# Fitting a helical minibinder to a transcriptional regulator

The target, a transcriptional regulator, poses a problem of mixed chemistry. Its largely helical site sets aromatic and aliphatic side chains beside charged ones, so a binder must cover nonpolar surface while leaving charges access to water or a partner.

Target sequence: MEKLTIQEEEVMLYIWSIGDCFVKEIVSKFPDPKPPYTTVASIVNNLKRKGYVAAQRFGNTYQYTPLIKQSEYKRTFMGGVVQNYFANSYKEMVSFFAKEQKISADDLKDIINLIEKGKEK

Starting 68-residue binder: MSDLSSLTYEQVEALSRAFARAIRRRGNRPEFREDQRRIFRFFYRFFLGEDAPEARIDAAIDEIEAEQ

A model of the two together, with the target as the first chain:
Amino acid sequence: MEKLTIQEEEVMLYIWSIGDCFVKEIVSKFPDPKPPYTTVASIVNNLKRKGYVAAQRFGNTYQYTPLIKQSEYKRTFMGGVVQNYFANSYKEMVSFFAKEQKISADDLKDIINLIEKGKEK
Amino acid sequence: MSDLSSLTYEQVEALSRAFARAIRRRGNRPEFREDQRRIFRFFYRFFLGEDAPEARIDAAIDEIEAEQ
């Protein structure tokens, strides 16, 4: 799964919230002042190139469909952190956070649930 | 509806800081600081539904650096 820039991630979040969508709908999700249509279209084309969305032609424009679920993205992000900073061991991660006294059992449960709910069959 | 994206601000801050501290224990290199920023952005975006200002993220990371 190719890494997203800050701007690509923001656009992808809007796409996940809409579902199948047109660039005009994505632009409408931005706070004012809204970015130019062509700027958003360029970002969406990068998301297509990176395999995050598929395009289907609708007249003179395209409808975009998510190819990667948001849950899969969350899982992959956290999996990379565990790999890079906890020796690819969720047990080591949980052990580290249990020692830090600043992390409640509810917070640890939420992290574990995030990782496990992101797994696909 | 009810999913893990309903974390409180306090929970998001605590989790982001805990991960940032774990990253800091690996070292103090520029690529590690960028990973710390990505952690804060990830938790804010996916669990609060908002962007934290980069200055606020950098201030939090600077606080963690001061702990070391």
């Amino acid at each position: 799964m190719e890494k997203l820039t800050i701007q690509e991630e923001e656009v992808m979040l809007y796409i996940w919230s809409i579902g199948d969508c047109f660039v005009k709908e994505i632009v409408s999700k931005f706070p004012d002042p809204k970015p130019p249509y062509t700027t958003v279209a360029s970002i969406v084309n990068n998301l297509k190139r990176k395999g995050y969305v598929a395009a289907q032609r609708f007249g003179n424009t395209y409808q975009y469909t998510p190819l990667i679920k948001q849950s899969e993205y969350k899982r992959t992000f956290m999996g990379g952190v565990v790999q890079n900073y906890f020796a690819n061991s969720y047990k080591e991660m949980v052990s580290f956070f249990a020692k830090e006294q600043k992390i409640s059992a509810d917070d640890l449960k939420d992290i574990i649930n995030l990782i496990e709910k992101g797994k696909e069959k | 509806m009810s999913d893990l994206s309903s974390l409180t601000y306090e929970q998001v801050e605590a989790l982001s800081r805990a991960f940032a501290r774990a990253i800091r224990r690996r070292g103090n290199r520029p690529e590690f600081r960028e990973d710390q920023r990505r952690i804060f952005r990830f938790f804010y975006r996916f669990f609060l539904g908002e962007d934290a200002p980069e200055a606020r993220i950098d201030a939090a990371i600077d606080e963690i650096e001061a702990e070391q």

All structures and binding outcomes here are computational estimates, and none has been measured. Each variant changes the binder and is compared with the baseline, the best design so far.

## Leu4Met

Binder Leu4 lies in the opening loop, against target Asp110 and Leu114. With Leu4Met, predicted binding weakens sharply, and leucine stays. No reliable pose emerges, so contacts cannot explain why this mild change costs so much.

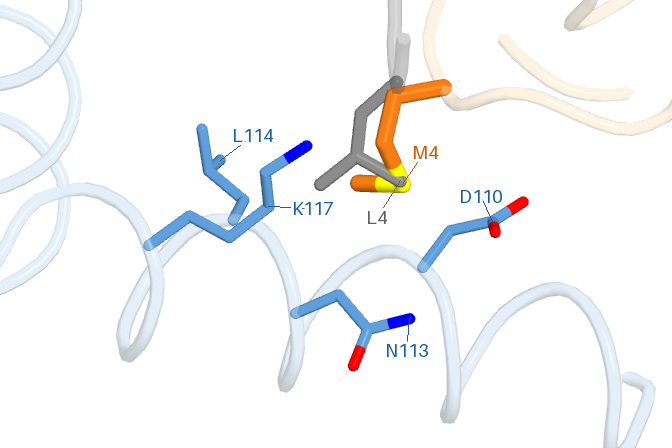
Leu4Met overlaid on the baseline pose, with the old side chain gray, the new one orange, and target residues including Asp110 and Leu114 blue. Throughout, dashed lines are the polar contacts of just the one model drawn; some don't hold up in repeat predictions, and the text doesn't count them.

## Phe46Asn

Binder Phe46, in helix 2, nestles among target Glu9, Leu13, Trp16, Gln70, Tyr73 and Lys74. Under Phe46Asn, modelled binding is far worse, and the change is dropped. The pose is uncertain, but a small polar amide probably cannot replace the ring's fit in this pocket.

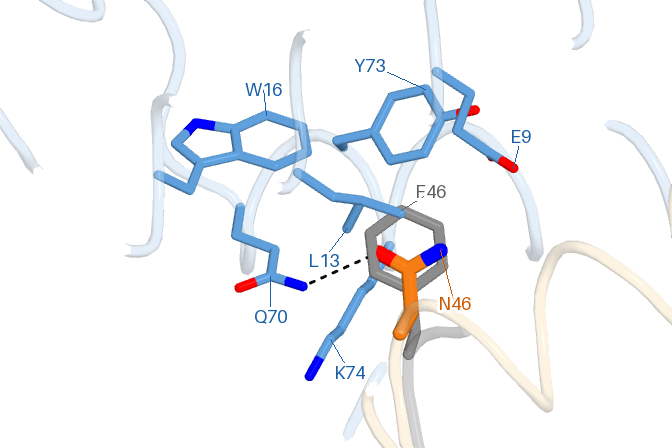
Phe46Asn among target Leu13, Trp16, Tyr73 and Lys74.

## Gln11Arg

Binder Gln11, in helix 1, hydrogen-bonds to target Asp107. Against the baseline, the predicted advantage goes to Gln11Arg, which is carried forward. Arginine forms salt bridges with target Asp107 and Asp110, suggesting that its reach and positive charge suit this acidic patch.

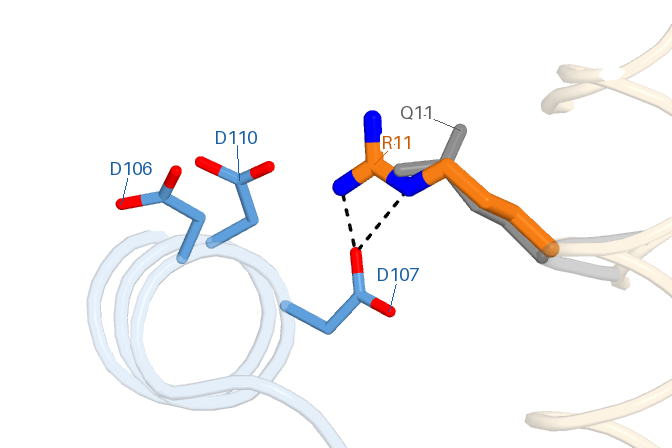
Gln11Arg beside target Asp106, Asp107 and Asp110.

## Asp51Met

Binder Asp51, in a loop, sits near the like charge of target Glu10. The takeaway for Asp51Met is that computed binding holds about steady, so the baseline stands. Methionine finds no lasting partner, while binder Glu54 meets target Ile6. Removing the repulsion appears insufficient by itself.

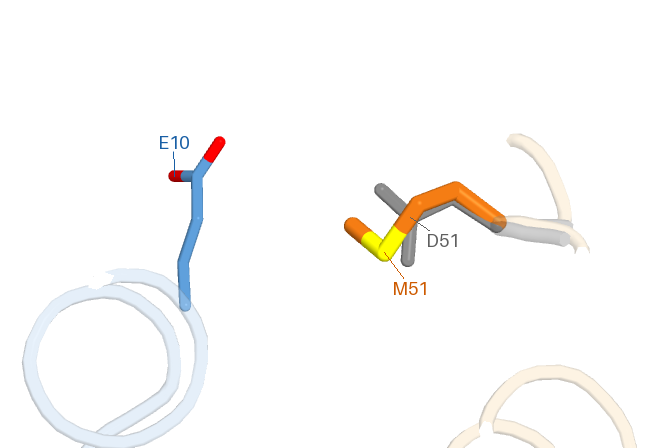
Asp51Met near target Glu10.

## Arg24Ala, Phe47Gly and Asp51Met

Binder Arg24, in helix 1, has no steady target contact. Binder Phe47, in helix 2, touches target Leu114, and binder Asp51 neighbours target Glu10. With these changes, predicted binding improves, and all three enter the baseline.

Binder Met51 now rests against target Glu10, and binder Phe42 gains contact with target Leu114. Neither the alanine nor the glycine engages the target. Because Asp51Met alone makes little difference, the gain probably requires at least one of its companions.

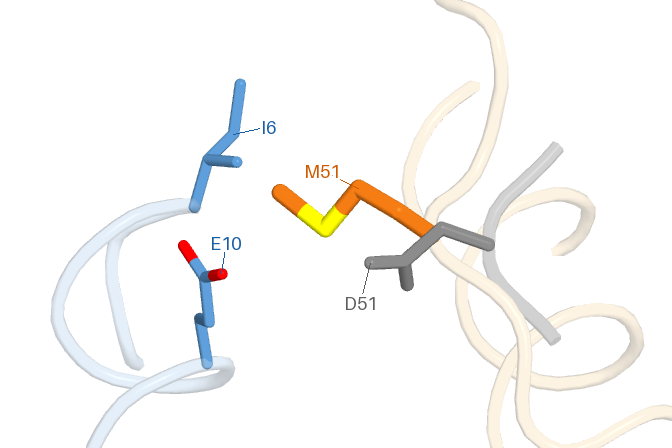
Asp51Met with target Ile6 and Glu10.

## Ala18Ile and Arg25Lys

In helix 1, binder Ala18 touches target Phe97, Gln101 and Ile103, while binder Arg25 lies against target Phe96 and pairs with Glu100. Under these changes, expected binding is worse, and neither is kept.

Isoleucine trades target Gln101 for Phe96 and Glu100. Lysine loses the salt bridge and only grazes target Phe96. Crowding at position 18 is plausible, although the effects are not separated.

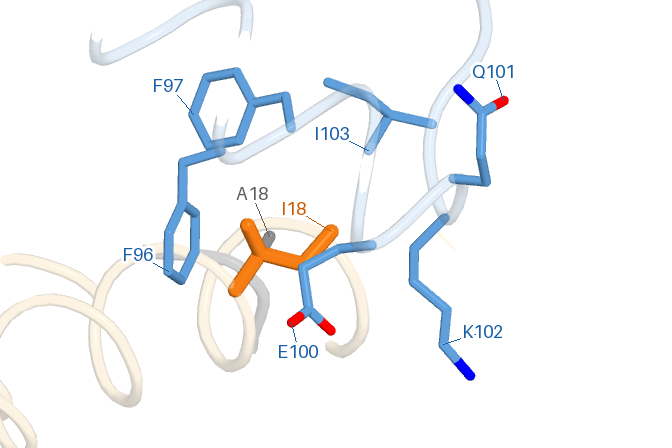
Ala18Ile among target Phe96, Phe97, Glu100 and Ile103.

## Ala18Ser, Arg25Leu and Arg45Phe

Binder Ala18 and Arg25 start with those same contacts, and binder Arg45, in helix 2, touches target Leu13. Against this variant, the baseline keeps a large predicted advantage.

Serine retains only target Phe97, leucine keeps target Phe96 without the salt bridge, and phenylalanine still meets target Leu13. A hydroxyl may suit the nonpolar surroundings of position 18 poorly, but no single change can be blamed.

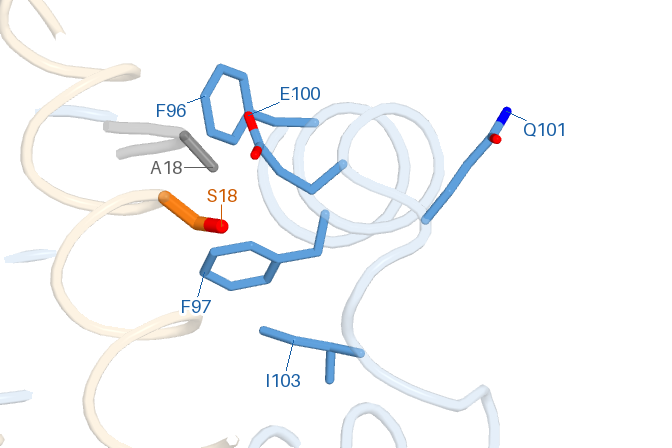
Ala18Ser near target Phe97, Gln101 and Ile103.

## Leu4Trp, Ile39Leu and Phe46Val

Binder Leu4 touches target Leu114, binder Ile39 in helix 2 meets target Phe77 and Val81, and binder Phe46 fills its pocket. The takeaway is that modelled binding deteriorates, so the set is discarded.

Tryptophan adds target Asp110 and Ile111, while binder Arg11 loses its bridge to that aspartate. Leucine preserves the contacts at position 39, but valine reaches only target Lys74. The underfilled pocket and lost bridge may both contribute.

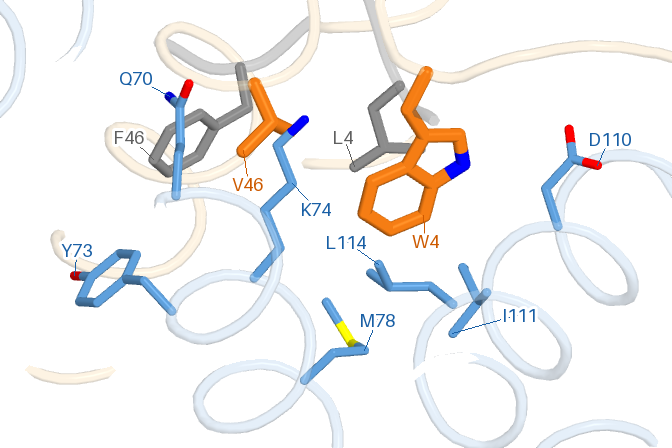
Phe46Val and Leu4Trp with target Lys74, Asp110, Ile111 and Leu114.

## Phe42Met and Phe46Tyr

Binder Phe42 contacts target Lys74, Phe77, Met78 and Leu114, one helical turn from binder Phe46 in its pocket. With both replaced, predicted binding weakens greatly, and both phenylalanines stay. No dependable pose shows whether the lost ring or the added hydroxyl matters more.

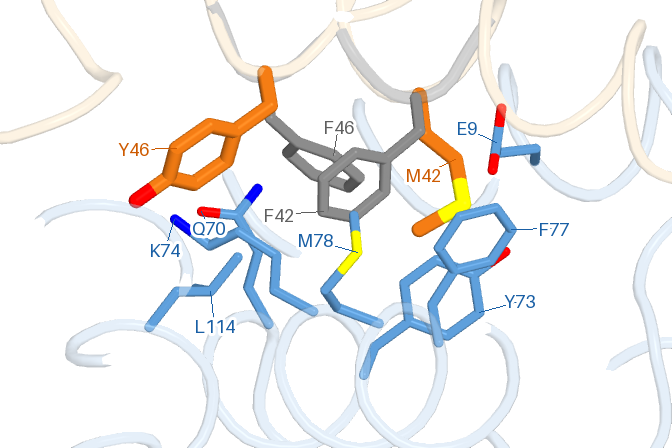
Phe42Met and Phe46Tyr overlaid on the baseline pose near target Tyr73, Lys74, Phe77 and Met78.

## Phe19Arg and Phe46Lys

Binder Phe19, in helix 1, sits among target Met78, Val81, Phe86, Met93, Phe97 and Ile111. Binder Phe46 adjoins target Leu13, Gln70, Tyr73 and Lys74. Under these changes, computed binding is far worse, and the baseline stands. The binder cannot be placed reliably, but burying charges in place of nonpolar rings is a likely penalty.

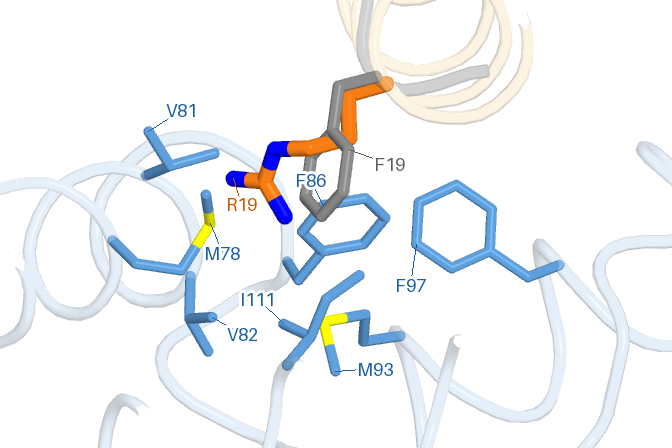
Phe19Arg overlaid on the baseline pose among target Met78, Phe86, Met93 and Phe97.

## Arg25Glu and Phe32Met

Binder Arg25 contacts target Phe96 and Glu100, and binder Phe32, in helix 2, leans on target Tyr85. Variant against baseline is roughly a predicted tie, so neither change is adopted.

Glutamate keeps target Phe96 but faces the like charge of Glu100, and methionine only brushes target Tyr85. The salt bridge may be dispensable, or new contacts from binder Ala22 and Arg26 may compensate.

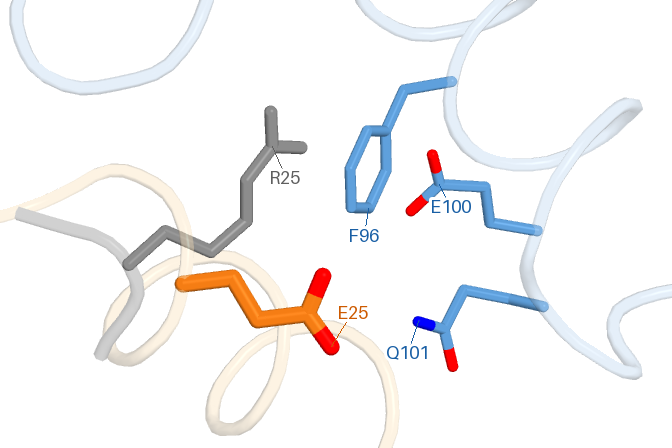
Arg25Glu beside target Phe96 and Glu100.

## Ala22Asp and Phe46Leu

Binder Ala22, in helix 1, tucks against target Phe86 and Phe96, while binder Phe46 occupies the pocket by target Tyr73. The takeaway is a steep fall in expected binding, and both changes are dropped. No trustworthy pose results, though a carboxylate against aromatic rings and a poorer pocket fit could each be costly.

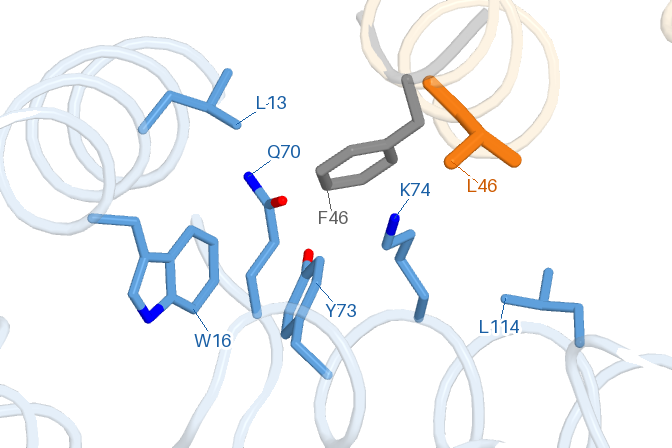
Phe46Leu overlaid on the baseline pose near target Leu13, Trp16, Tyr73 and Lys74.

## Leu4Val and Glu54Phe

Binder Leu4 touches target Leu114, and binder Glu54, in helix 3, skims target Ile6. With these changes, predicted binding weakens, leaving the baseline in place. Phenylalanine settles against target Ile6, but valine has no steady contact, perhaps because it is too short.

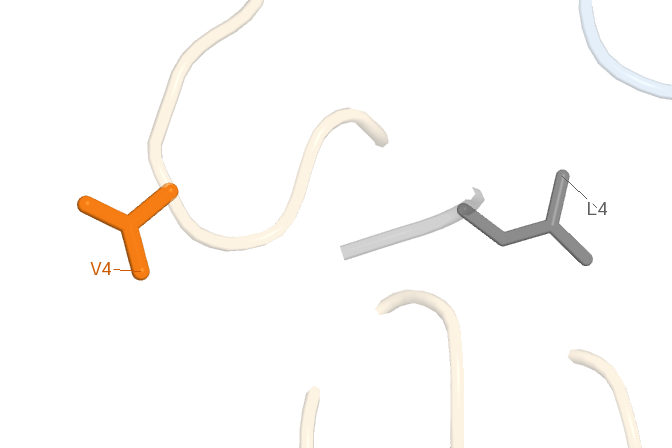
Leu4Val, with the old binder overlaid on the new pose and no target residue close enough to draw.

## Ala52Asn and Ile61Val

Neither binder Ala52, in a loop, nor binder Ile61, in helix 3, steadily touches the target. Under these changes, modelled binding is better, and both are carried forward.

Asparagine hydrogen-bonds to target Glu10, while valine stays off the interface. Among other shifts, binder Met51 gains target Leu13 and binder Phe46 gains target Glu9. The new bond may steady the loop, though neither change is tested alone.

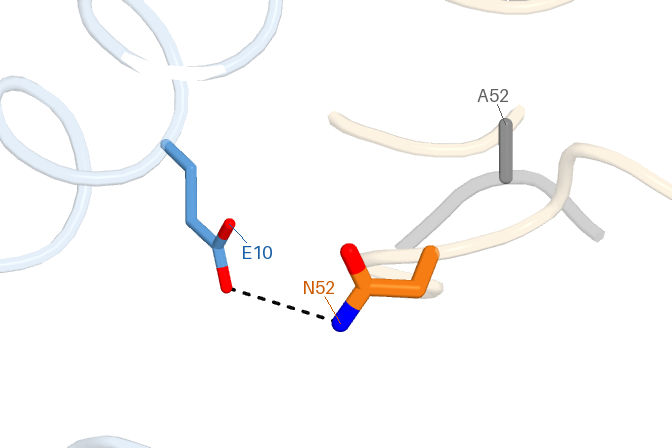
Ala52Asn beside target Glu10, with the old binder overlaid on the new pose.

## Leu7Trp

Binder Leu7, in the opening loop, rests on target Asp110. Leu7Trp and the baseline come out about level in predicted binding, so leucine remains. Tryptophan also reaches target Ile111, apparently without net benefit.

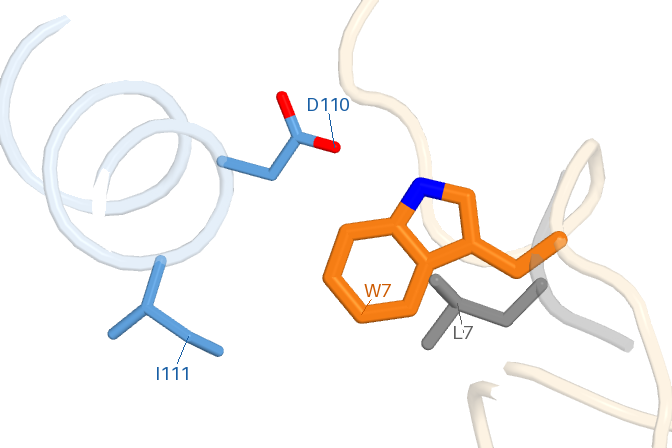
Leu7Trp beside target Asp110 and Ile111.

## Phe46Ser

In this baseline, binder Phe46 touches target Glu9, Leu13, Trp16, Gln70, Tyr73 and Lys74. The takeaway for Phe46Ser is that computed binding deteriorates, and phenylalanine stays. Serine makes only glancing contact with target Lys74, probably leaving the pocket unfilled.

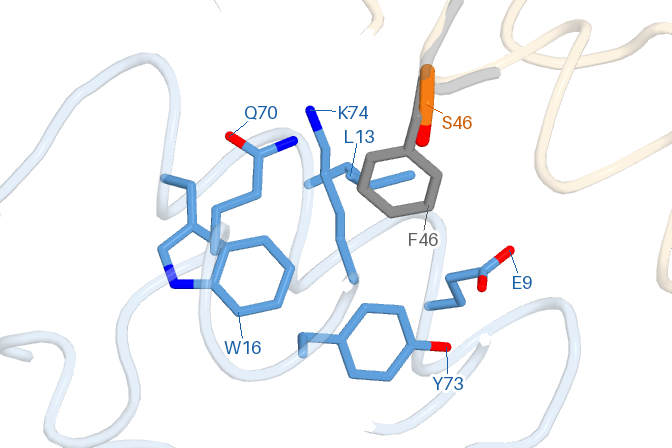
Phe46Ser among target Leu13, Trp16, Tyr73 and Lys74.

## Arg11Glu, Ala18Arg and Phe46Asn

Binder Arg11 bridges target Asp107 and Asp110, binder Ala18 meets target Phe97, Gln101 and Ile103, and binder Phe46 holds its pocket. With all three changed, predicted binding weakens severely, and the baseline stands.

Glutamate and arginine find no steady partners, while asparagine hydrogen-bonds to target Gln70 and touches Lys74. Charge repulsion, excess bulk and lost ring packing may all contribute.

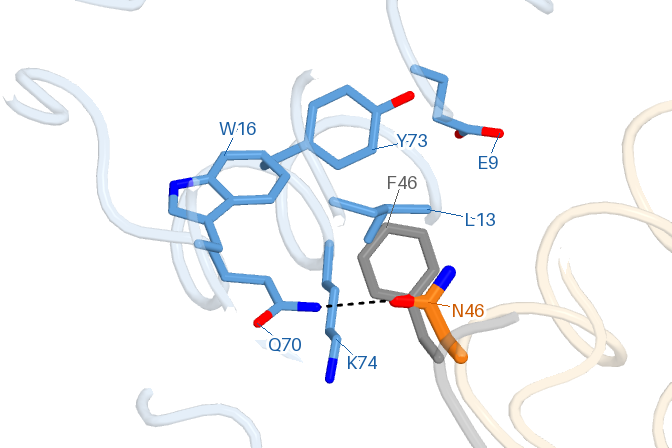
Phe46Asn with target Gln70, Tyr73 and Lys74.

## The resulting design

The best design combines Gln11Arg, Arg24Ala, Phe47Gly, Asp51Met, Ala52Asn and Ile61Val. It is predicted to bind far better than the start, with a confidently modelled interface.

Final sequence: MSDLSSLTYERVEALSRAFARAIARRGNRPEFREDQRRIFRFFYRFGLGEMNPEARIDAAVDEIEAEQ

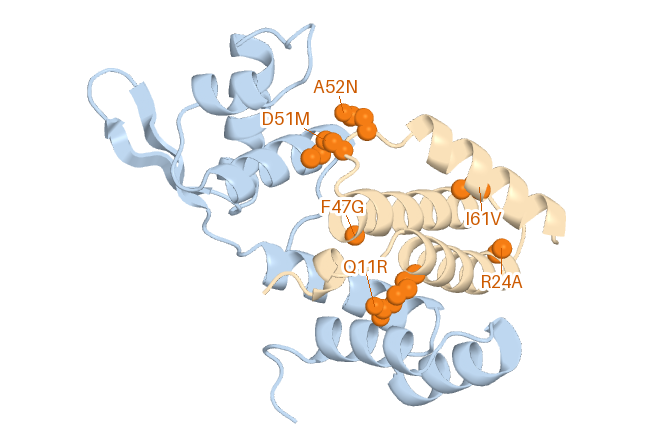
The final complex, with the target pale blue, the binder pale orange and side chains that differ from the start as orange spheres.

## What this target wants

The predictions favor a nonpolar core in which binder Phe19, Ile39 and Phe42 cover the surface around target Phe77, Met78 and Val81, and binder Phe46 fills the pocket by target Tyr73. Evidence is firmest at position 46, where changes are tested alone. Small alanines appear to suit binder positions 18 and 22, and leucine position 4.

Around this core, the models favor partners for the target's acids: binder Arg11 for target Asp107 and Asp110 and, less certainly, binder Met51 and Asn52 for target Glu10. They argue against shrinking the core rings, putting charge into nonpolar contacts, or assuming that an extra peripheral contact brings a gain.